# Shaping a nanobody interface against a sugar diacid recognition domain

The target, a sugar diacid recognition domain-containing protein from Gammaproteobacteria: MSVYLLDEKLAQKIVERTMDIINCNINIMDAKGRIIASGDLNRVGEIHDGALLALSQGRTVDIDKAVIHSLHGVRPGINLPLKLDGKIIGVIGLTGDPTSLKEFGKLVCMTAEMMLE

The starting nanobody: QVQLQQSGGGLVQAGGSLRLSCAASGRGAGRYSIGWFRQAPGKEREFVGGIRGVLGTTTYADSVRGRFTISRDDAKATVYLQMNSLKPEDTAVYYCATSTRVGSRFRVENMDIWGQGTQVTVSS

The site spans a target helix bearing K9, Q12, K13, E16, R17, M19 and D20, and a neighboring stretch from G39 to V44. Initially, the binder's CDR2 loop lies along the helix, CDR1 reaches target Q12, L41 and V44, and CDR3 bridges the two regions. Numbering is sequential along each chain, not by an antibody scheme. However plausible, all structures and binding effects here are computed, not measured.

Each design mutates the parent sequence, meaning the best binder so far.

## The CDR3 flank

The first design is G28N/R101E/G103R. Neither binder glycine has a stable contact, and R101 only grazes target G39. The modelled interface improves, and this becomes the parent sequence. N28 now rests on target V44, while R103 lies against target M19 and hydrogen-bonds to the backbone of M19 and I22. E101 still grazes target G39. Giving the glycine positions side chains probably helps, although no mutation is tested alone.

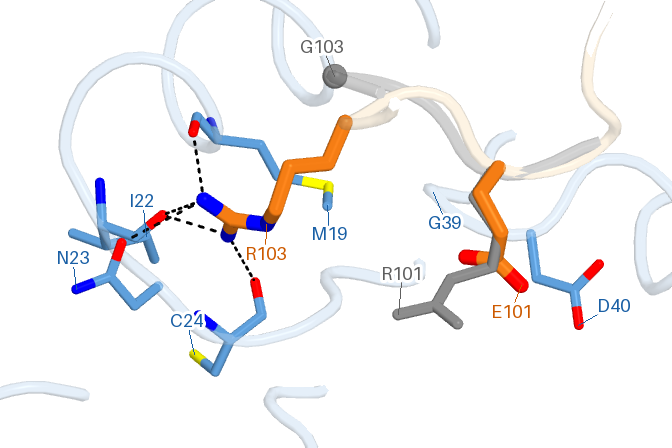
G103R and R101E near target M19, I22 and G39, with old side chains gray, new ones orange and target residues blue. Throughout, dashed lines are the polar contacts of just the one model drawn; the text counts only contacts that most of the models share.

## CDR2 and the charged helix

R52K/V54H/R103V alters a salt bridge to target D20, a valine against target K9, Q12 and K13, and the arginine beside target M19. The design is predicted to bind far worse. It has no reliable pose, so its contacts are unknown. Histidine may crowd the helix, and the shorter replacements for arginine may fall short of their partners.

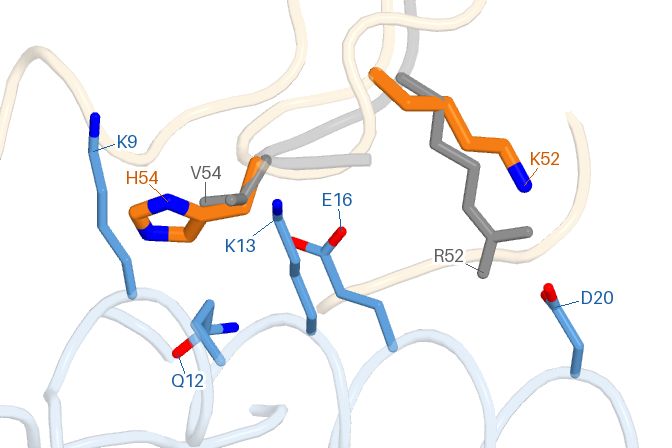
V54H and R52K beside target K13, E16 and D20.

In R27L/L55R, the outgoing arginine hydrogen-bonds to the backbone of target V44, and the leucine covers target K13, E16 and R17. This is a much poorer predicted binder, with no settled placement. An arginine between target K13 and R17 plausibly meets repulsion, and a leucine side chain cannot donate a hydrogen bond.

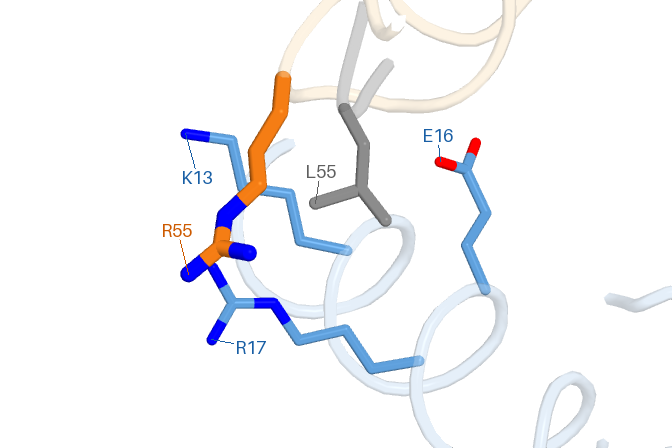
L55R, overlaid on the parent's pose, with target K13, E16 and R17.

R31F/L55D/T100I changes all three loops. Binder R31 forms a salt bridge with target E8 and contacts Q12, I36 and L41; L55 covers the helix; and T100 touches target N42 and shares a backbone hydrogen bond with target L41. The design is predicted to bind better, and all three mutations are carried forward.

The pose shifts, and D55 pairs with target K13, while F31 and I100 make only slight contact. Binder R27 moves to target N42, N28 to target L41, and R52 from target D20 to E16. An acid seems to suit this basic patch, but the gain may belong to the whole rearrangement.

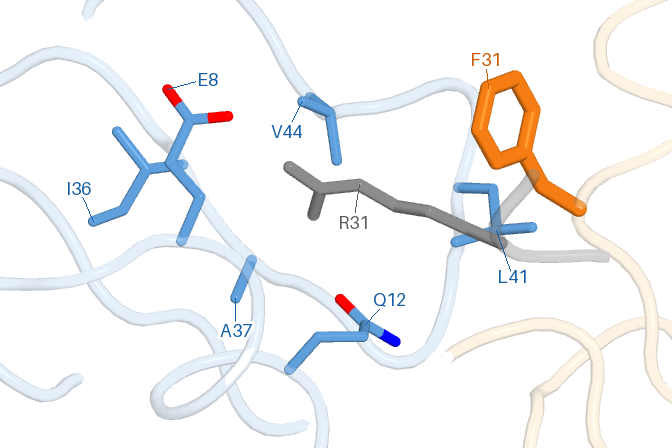
R31F among target E8, Q12, I36 and L41.

## Between the helix and target L41

R27K/R52D/V102I replaces the arginines bonded to target N42 and E16, along with a valine that nestles against target E16 and L41 and bonds backbone to backbone with target G39. The modelled interface deteriorates sharply, leaving no dependable pose. Placing D52 opposite target E16 probably turns attraction into repulsion, though the two conservative mutations may also contribute.

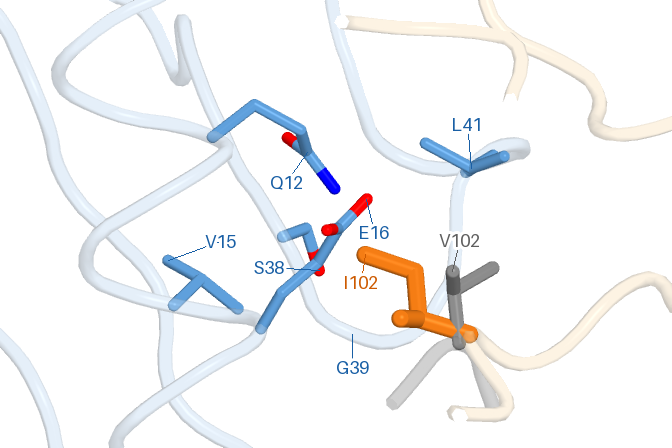
V102I beside target E16, G39 and L41.

Two valines change in V54T/V102G: one against target Q12, K13 and E16, the other against target E16 and L41. The result is a far poorer predicted binder whose position is uncertain. Threonine adds a hydroxyl and glycine removes the side chain, so lost nonpolar packing is a likely cause.

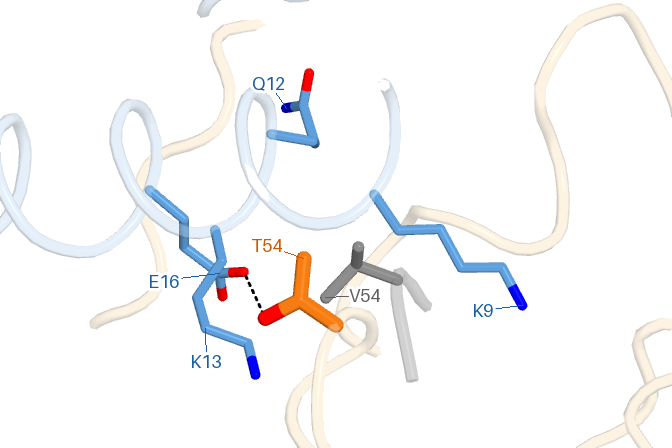
V54T against target Q12, K13 and E16.

F31Y/Y32L/D55E exchanges two aromatics at target L41, where F31 makes only light contact, and lengthens the acid paired with target K13. The design is predicted to bind much worse. In a shifted pose, Y31 meets target K9 and Q12, L32 scarcely reaches target L41, and E55 takes target R17 as its salt-bridge partner. Binder R27 and N28 lose their hold on target N42 and L41, which may outweigh the contacts gained.

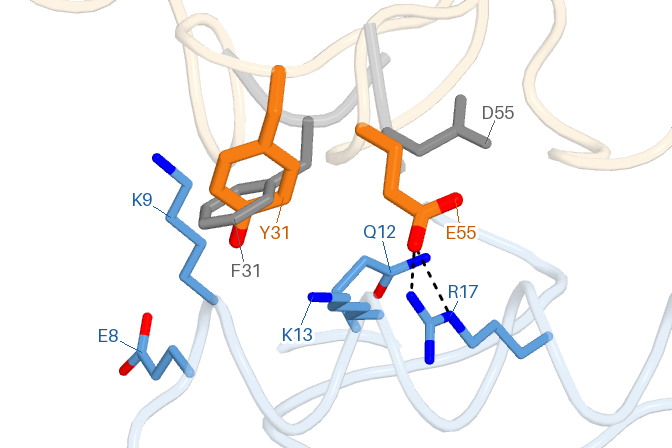
D55E and F31Y near target K9, Q12, K13 and R17, with the parent overlaid on the new pose.

I100V/V102T trims an isoleucine that brushes target G39 and D40 and alters the valine between target E16 and L41. A large deterioration of the modelled interface follows, with no trustworthy placement. Threonine nearly matches valine in shape, so polarity is a plausible cause, though I100V cannot be excluded.

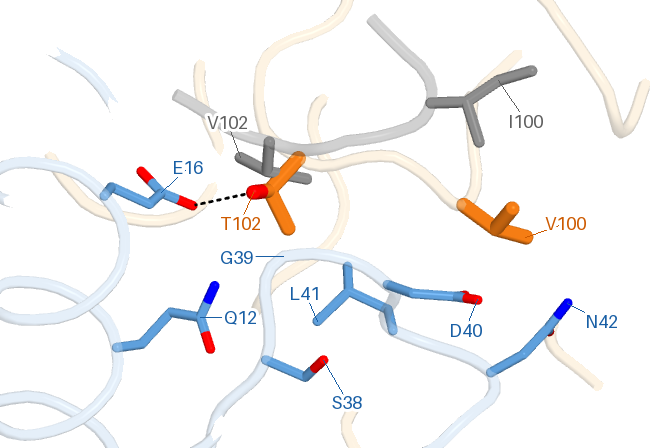
V102T and I100V near target E16, G39, D40 and L41.

R27K/Y32D/V102I changes the arginine at target N42 and two side chains resting on target L41. It is a much poorer predicted binder and cannot be placed with confidence. Aspartate would put charge beside a hydrophobic leucine. However, R27K and V102I also accompany R52D above, so that shared pair could explain both results.

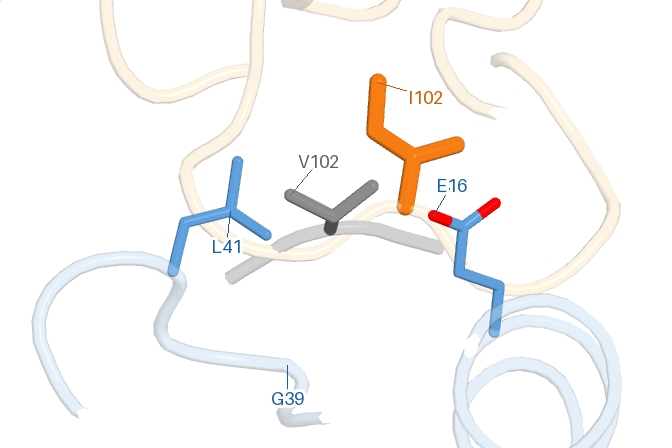
V102I, overlaid on the parent's pose, with target E16, G39 and L41.

F31R/R52W/V102S acts on the light contact with target L41, the salt bridge to target E16, and the valine touching both. The modelled interface deteriorates greatly, and no clear pose emerges. Tryptophan cannot supply the charge of R52, and serine probably packs less well than valine.

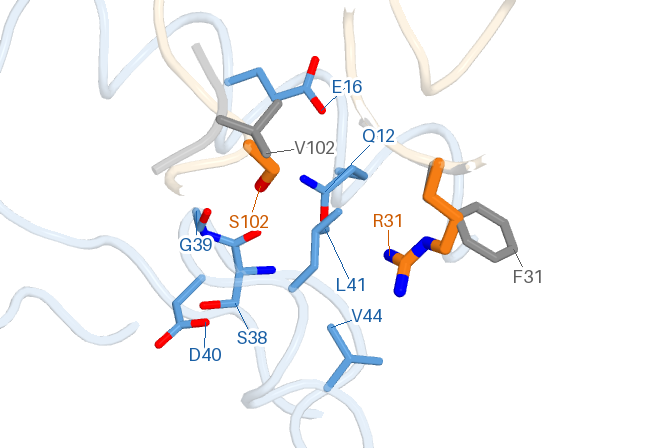
V102S and F31R, overlaid on the parent's pose, near target E16, G39 and L41.

## The CDR3 backbone along the helix

V102L/S104D enlarges that valine and replaces a serine that hydrogen-bonds to target D20 and the backbone of target E16. This design is predicted to bind far worse, and its orientation is unresolved. Aspartate between two target acids is probably repelled, and leucine may fit poorly in valine's space.

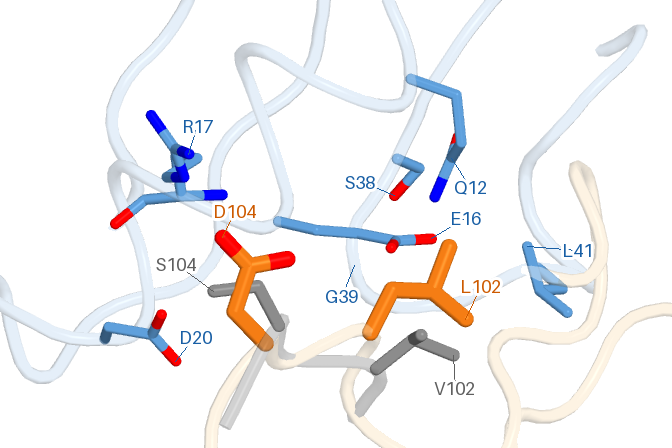
V102L and S104D, overlaid on the parent's pose, with target E16, D20 and L41.

In R27G/N28T/S104P, both CDR1 residues being replaced bond to target N42, N28 also holds target L41, and S104 bonds to target E16 and D20. The modelled interface deteriorates severely, with no credible pose. Proline lacks both a backbone NH and a hydroxyl, and glycine has no side chain, so hydrogen bonds are probably lost in both loops.

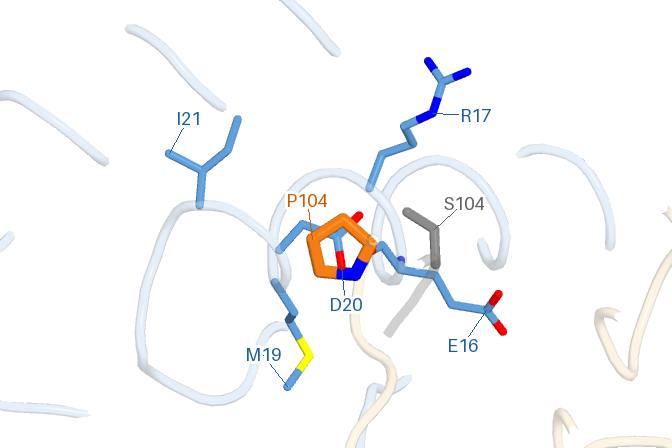
S104P, overlaid on the parent's pose, beside target E16, R17 and D20.

## Around target M19

F31R/E101L restores arginine where phenylalanine skims target L41 and replaces a glutamate lying on target M19. The design is a better predicted binder and becomes the parent sequence. R31 sits against target L41, and L101 against target M19 and D40. Leucine plausibly suits the methionine while removing a negative charge near target D40, although the fuller contact of R31 may also count.

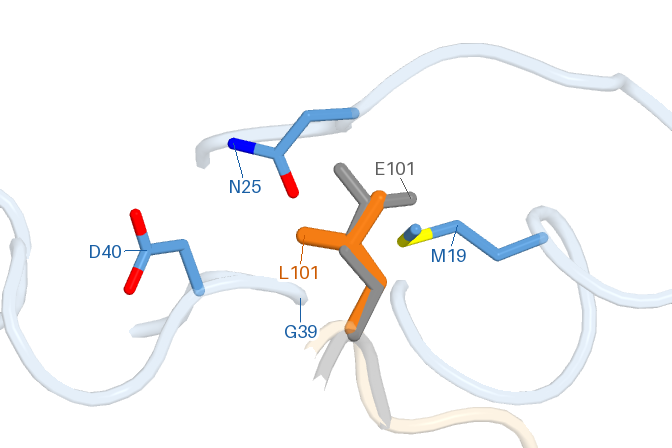
E101L beside target M19 and D40.

L101Q/V102F replaces that leucine on target M19 and D40, together with the valine at target E16 and L41. It is predicted to bind far worse. Q101 turns to hydrogen-bond with target N25. F102 keeps the backbone bond to target G39 but trades target L41 for M19. CDR1 also rearranges, with N28 leaving target L41 and N42. The new polar contacts apparently do not repay the lost packing.

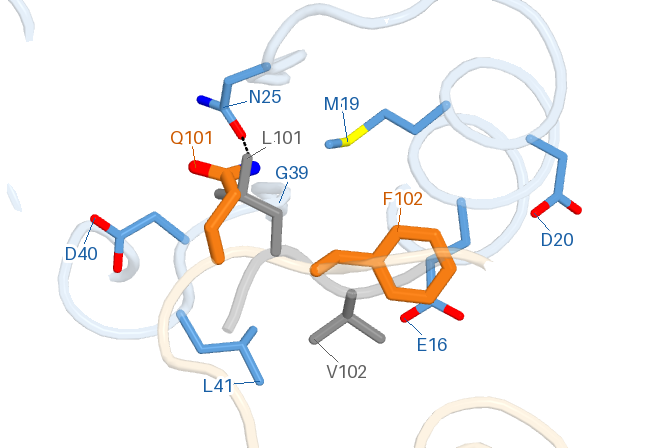
V102F and L101Q among target M19, N25, G39 and L41.

Y32K/V102K/R103K puts lysine at two positions touching target L41 and one touching target M19. This yields a far poorer predicted binder without a well-defined pose. Burying charge where tyrosine and valine meet the target's leucine is probably costly.

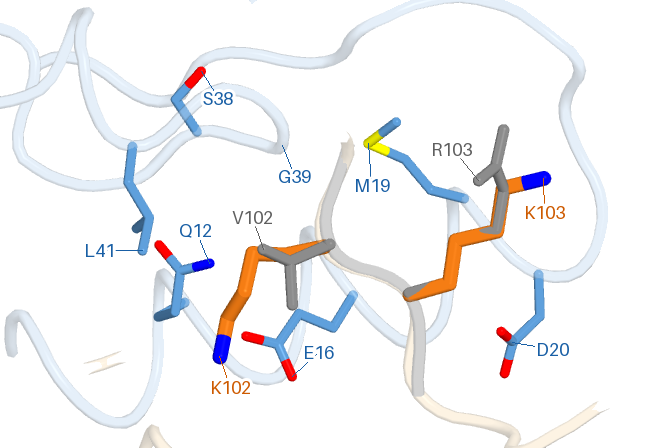
V102K and R103K near target E16, M19 and L41.

## The whole interface

The best design carries G28N/L55D/T100I/R101L/G103R relative to the start. It is predicted to bind far better than the starting nanobody, and its interface is modelled with confidence.

Its sequence: QVQLQQSGGGLVQAGGSLRLSCAASGRNAGRYSIGWFRQAPGKEREFVGGIRGVDGTTTYADSVRGRFTISRDDAKATVYLQMNSLKPEDTAVYYCATSILVRSRFRVENMDIWGQGTQVTVSS

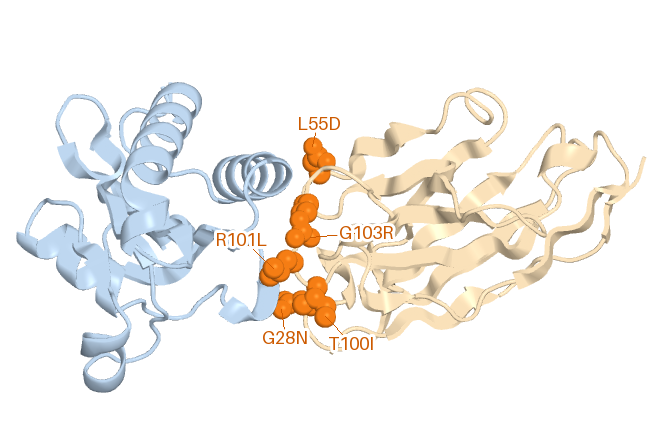
The final complex, with the target pale blue, the binder pale orange and side chains that differ from the start as orange spheres.

The predictions favor a nonpolar center. Binder V102 sits between target E16 and L41, with its backbone bonded to target G39. Binder Y32 and R31 also cover target L41, while L101 and R103 cover target M19. Every design replacing V102 is predicted to bind far worse, which argues for a small, branched, nonpolar side chain there, although other mutations always accompany the change.

Around this center, they favor matched polar partners: binder R27 and N28 at target N42, a positive R52 at target E16, a short acidic D55 at target K13, and a small hydrogen-bonding S104 at target D20, supported by the R105 backbone. A compact V54 completes the binder's packing along the helix.

With the same caution about combined mutations, the predictions disfavor acids at binder positions 52 and 104, arginine at 55, proline at 104, polar residues at 54, and losing the aromatic ring at 32.